Student: How does a nanobody grip a surface where greasy side chains lie among acidic ones, which are costly to take out of water? That is the problem on this PemK-like, MazF-like toxin from Bacillales.

The target: MYVEIGDIFWFDVTYPSTGETETRPVVIIDIIDDTPVFATFATITGSNIKDFNDRFDKWKVPLFQWEHAGLEKGSYVKANCIAQVEASAFKKEDYIGKIHPYDLKNVNKKVEEFINSEEDPW

The starting nanobody: DVQLVESGGGLVQPGGSLRLSCAASGDPFGILLMGWYRQAPGKQRELVATISIFFRLRYADSVKGRFTISRDNAKNTVYLQMNSLRPEDTAVYYCNARKLKRIGYTEKYWGQGTLVTVSS

This is the structural model for those sequences.
């Protein structure tokens, strides 16, 4: 299956600290066109979803055009919650939509800040 | 795990040029950032230049306009082209990579370093 930068999918995310798996939206932020094709994604959280560590999570990026992207409510990208998987892990039936280009620019800027930071993400 | 191997260090006269290379071997999957740091005798290790997965470049102020970082994704290699070298650029240069291991978890990897000496 082809994926493109900016695509949003439902995806099962397993957190390393608890081993728990949650199904949540993720946005594709980078693609490595190799054999196999790899996709880097960042996770999306809703505005009313509990963040156990965070009223002031500096890595949250609001999606201003969340409705355009096919999301059901106000949402944030967690710019430090990044993973890379084979692109074949994404399923066509899990497709939600495409992030607005303005929001993607903001996401990529914050991801770049995380990448250059010296902080552990967890 | 990834192993970083630097090359290209040596002795050069002031005003000269060198090109450093850093090859990533083993499992280079998930590298988000690669770059160069340096440590002169008696000084703290300092950032020289980095390049991200978005090809965004960062340079220390002391090297802007003289050094250029670049990346060859096909070879998993980064380069540091050093022009107009000065005696104060003398240091051991270390390659560094920040690699994604699990969602939201990264580790840093360091090479063993390559010596650059700038003197008459």

Tutor: It has to cover the hydrophobic patches without stranding the charges. Every structure and binding effect we discuss is a computed prediction, not a measurement. Numbering runs sequentially along each chain, and residues are the binder's unless called the target's.

Student: Does affinity rise or fall with F54L and R56G in CDR2, plus I103M in CDR3?

Tutor: Predicted affinity rises, making this the incumbent, our best design so far. L54 keeps phenylalanine's contacts with target N108 and V111. Where R56 lay against target E112, G56 offers a backbone hydrogen bond. Flexible M103 retains isoleucine's partners and adds target Y15 and W122. The three edits share the credit.

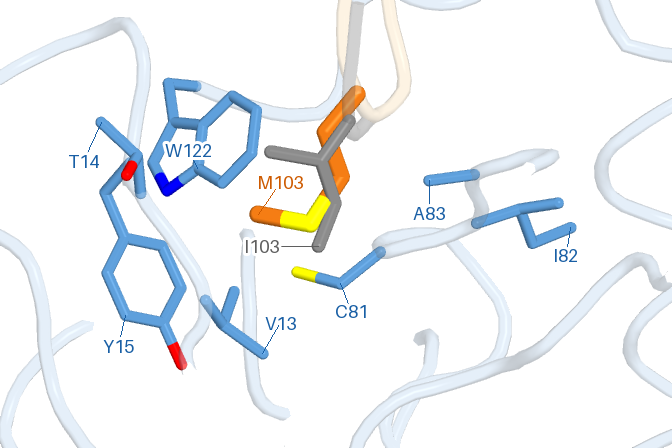
I103M among target residues including Y15, I82 and W122, with the old side chain gray, the new one orange and the target's residues blue. In every panel, a dashed line is a polar contact in that particular model; a bond that most other predictions lack is treated as absent in the text.

Student: Good or bad for binding: L33K in CDR1, with S52T and I53L in CDR2?

Tutor: Good, by prediction, and all three stay. K33 rests on target I115 as leucine did, presumably through its hydrocarbon stem. T52 keeps serine's hydrogen bond to target E112 and, with an extra methyl group, now nestles against it too. L53 adds target T40 to isoleucine's contact with target D30.

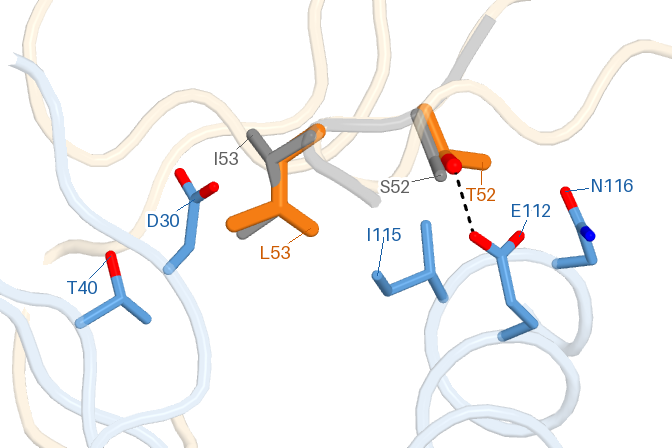
S52T and I53L near target D30, T40, E112 and I115.

Student: Should the combination F29N, K33I and R58A be avoided?

Tutor: Yes, predicted binding drops sharply, so the incumbent stands. No reliable bound arrangement emerges, leaving only the old contacts as clues: F29 on target F38, K33 on target I115, and R58 touching target N116 and forming a salt bridge with target E119.

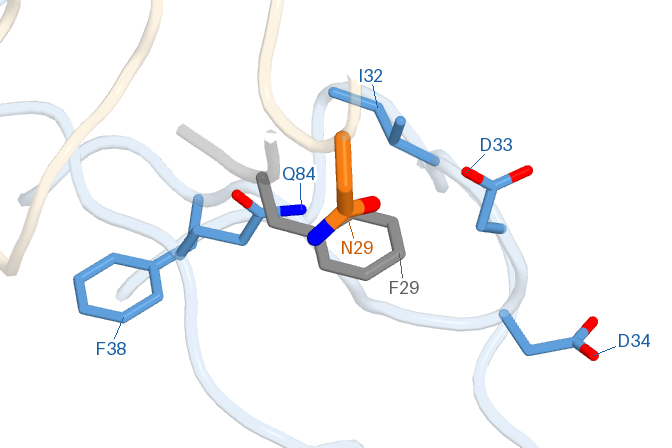
F29N with target F38 and Q84.

Student: Are R98I, R102F and K108Y, all in CDR3, expected to enhance or reduce affinity?

Tutor: To reduce it greatly, and they are discarded. The binder cannot be placed with confidence. In the incumbent, R98 hydrogen-bonds to the backbone of target F114 and I115 and pairs with target E118, R102 touches target P16, and K108 bonds to target E118's backbone. Removing three positive charges near an acidic loop plausibly hurts.

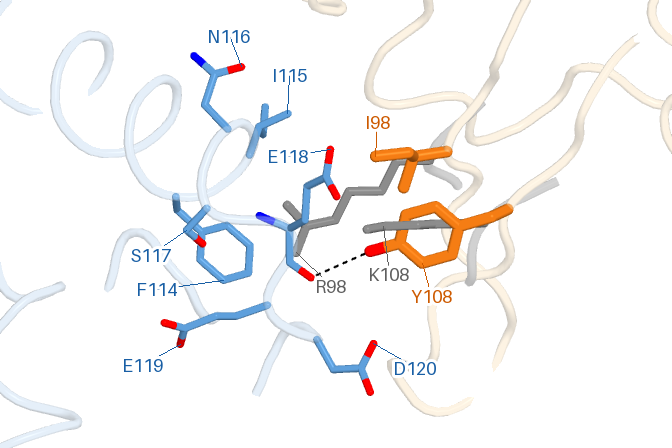
R98I and K108Y along the target stretch from F114 to D120.

Student: With L54I, R58Q and Y105P, would the binder hold on more firmly?

Tutor: No, far less firmly in the prediction, so none is kept. I54 has leucine's partners, but Q58 loses the salt bridge to target E119. P105, in CDR3, gives up tyrosine's contact with target P16 and only grazes target D120. The binder also shifts position.

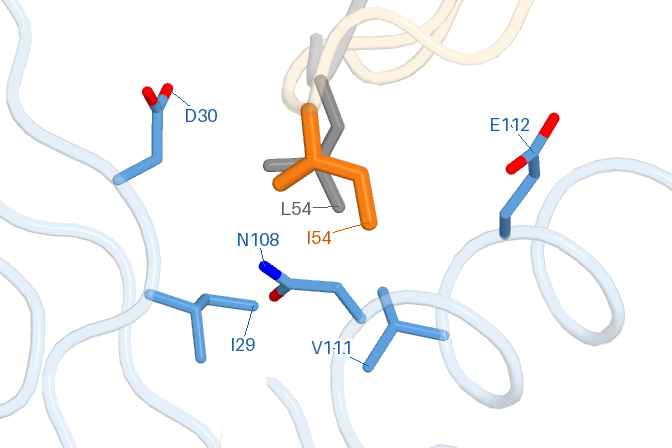
L54I near target N108, V111 and E112.

Student: Does Y105V alone do anything to binding?

Tutor: Yes, it weakens modelled binding and is set aside. Valine also leaves target P16 and just brushes target D120. The binder moves, gaining polar contacts with target D120 but separating L32 from target I115 and L100 from target I82. Tyrosine against proline may steady this incumbent's pose.

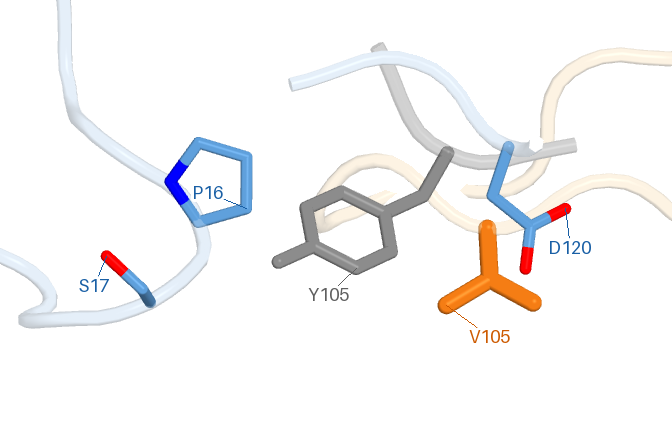
Y105V near target P16, S17 and D120.

Student: Does a variant with F29S, K33L and R58N gain or lose affinity?

Tutor: Neither, as predicted, and the incumbent remains. S29 still meets target F38 and L33 target I115. N58 loses arginine's contacts, while M103 gains target F41 and W122 but leaves target I82. These are the positions edited in round three, so the choice of replacements seems to matter.

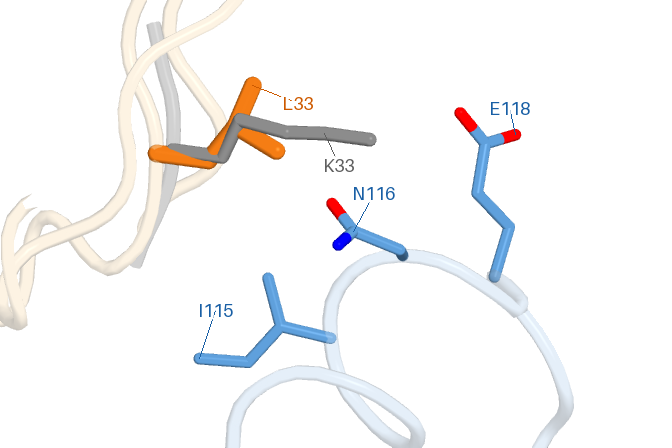
K33L beside target I115, N116 and E118.

Student: Are F29W, L32V and Y105W good or bad together?

Tutor: Very bad for predicted binding, and they are dropped. W29 and V32 still touch target F38 and I115, respectively. W105 loses target P16 and only skims target D120 and P121, while M103 loses target Y15. The bulkier rings may fit poorly, though no edit is isolated.

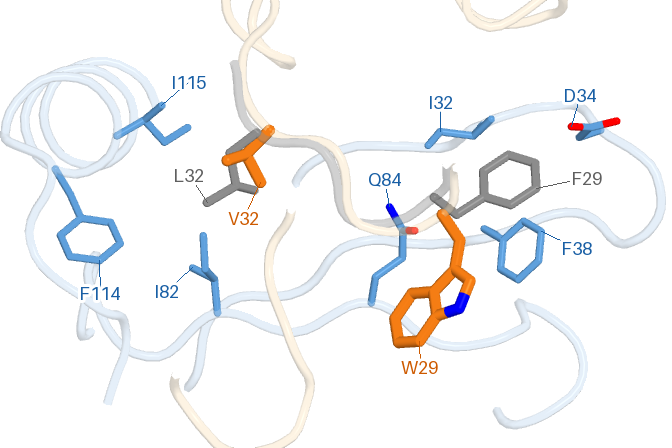
F29W and L32V near target F38, I82 and I115.

Student: Is F55G, in CDR2, an edit to avoid?

Tutor: No, it boosts predicted binding and joins the incumbent. Both residues hardly reach target E112, so local contacts don't explain it. Elsewhere, T106 gains a hydrogen bond to target D120 and contact with target P121, and R98 bonds to target E118's backbone instead of target F114's. L100 leaves target I82 and A83. Glycine perhaps lets the binder settle differently.

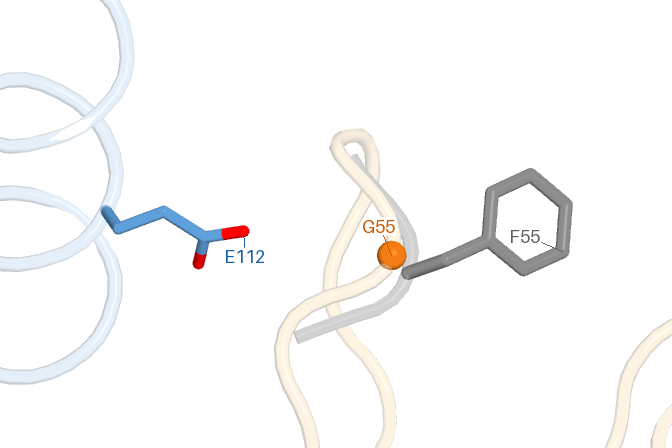
F55G beside target E112.

Student: Should I expect L54M with R58H to enhance affinity or reduce it?

Tutor: Expect a reduction, so neither stays. M54 keeps leucine's partners, H58 loses a faint contact with target N116, and G56's hydrogen bond to target E112 disappears, which may account for the cost.

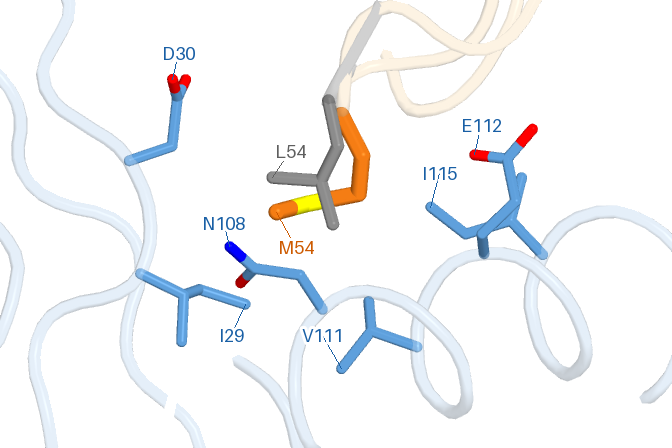
L54M near target N108, V111 and E112.

Student: Would L53G with Y105E give a firmer hold?

Tutor: No, the computed hold is much weaker, and both are rejected. Glycine removes leucine's packing against target D30 and T40, and neighbouring L54 loses target N108. Position 105 makes little contact either way, but glutamate could be repelled by the target's acidic loop.

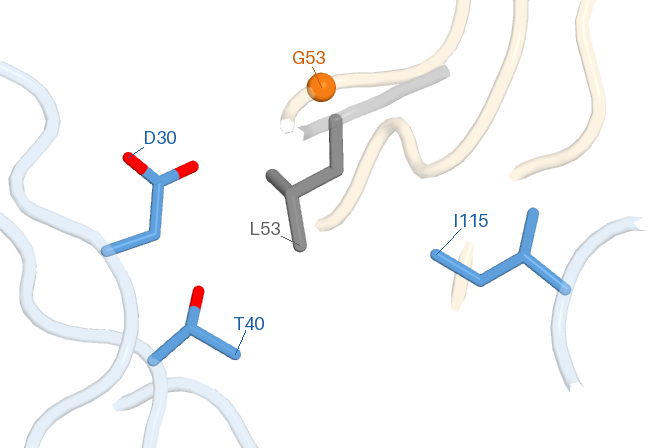
L53G near target D30, T40 and I115.

Student: Do L54F, G56S and L100D affect binding at all?

Tutor: Yes, they are predicted to weaken it severely, leaving no trustworthy pose, so the incumbent holds. L100 lay against target P121, where aspartate would bring a charge close to the target's acids. Serine might disturb G56's backbone bond to target E112. F54 reached target N108 and V111 in the starting design, so it is a less obvious suspect.

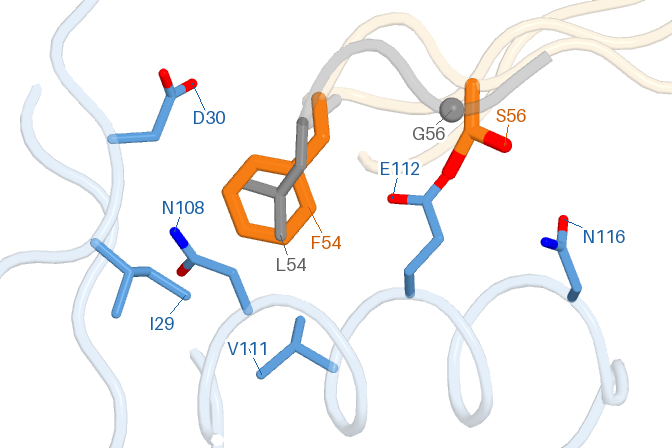
L54F and G56S with target N108, V111 and E112.

Student: Is affinity gained or lost with G104R and T106V in CDR3?

Tutor: Much is lost in the prediction, and neither is retained. R104 leans on target P16, which glycine only grazed. V106 keeps the backbone bond to target D120 but lacks the hydroxyl for threonine's second bond. R98 also loses its bonds to the backbone of target E118 and E119, so a thinner polar network may be responsible.

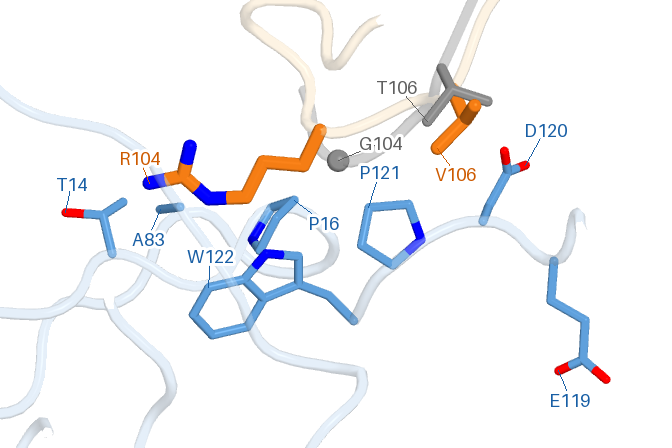
G104R and T106V near target P16, D120 and P121.

Student: Good or bad: Y105V together with K108H?

Tutor: Good for modelled binding, and both are carried forward. H108 replaces lysine's salt bridge to target E118 with a hydrogen bond, V105 scarcely meets target D120, and M103 gains target T14 and P16. Y105V hurt in round six, but this time tyrosine has already left target P16, so replacing it may cost less. Histidine's own contribution can't be separated.

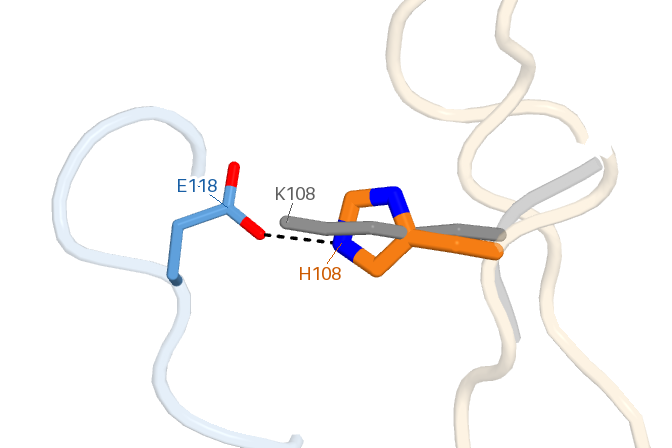
K108H beside target E118.

Student: Should L32T with V105I be avoided?

Tutor: Yes, predicted binding falls steeply, with no dependable pose, and the incumbent stays. L32 sat against target I82, a hydrophobic partner that smaller, polar threonine probably suits poorly. V105 had little contact, but its edit could contribute too.

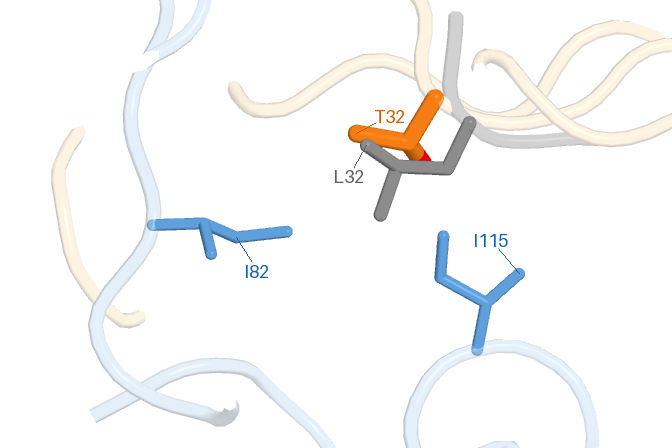
L32T with target I82 and I115.

Student: Which design is best overall?

Tutor: The one from round fourteen, predicted to bind far better than the start, with a confidently modelled interface. It carries L33K, S52T, I53L, F54L, F55G, R56G, I103M, Y105V and K108H.

Its sequence: DVQLVESGGGLVQPGGSLRLSCAASGDPFGILKMGWYRQAPGKQRELVATITLLGGLRYADSVKGRFTISRDNAKNTVYLQMNSLRPEDTAVYYCNARKLKRMGVTEHYWGQGTLVTVSS

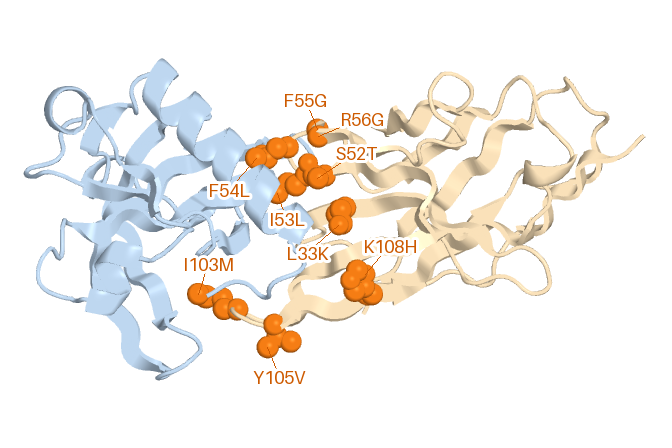
The final complex, with the target pale blue, the binder pale orange and side chains that differ from the start as orange spheres.

Student: So what does this target want from a binder?

Tutor: The predictions favor hydrophobic packing bordered by hydrogen bonds. On the target's strands, that means leucines at 32 and 53, against target I82 and T40, while position 29 seems not to require a ring. Along the target's helix, they favor L54 on target V111, K33 across target I115 and pairing with target E118, and T52 and the G56 backbone bonding to target E112, with glycine at 55.

In CDR3, they favor flexible M103 against target P16 and W122, and hydrogen-bond donors R98, T106 and H108 facing the target's acidic E118 to D120 loop. They disfavor stripping away those donors, adding acids near that loop, or shrinking the leucines at 32 and 53. Most of these lessons come from grouped edits, so they are firmer for the combinations than for any single residue.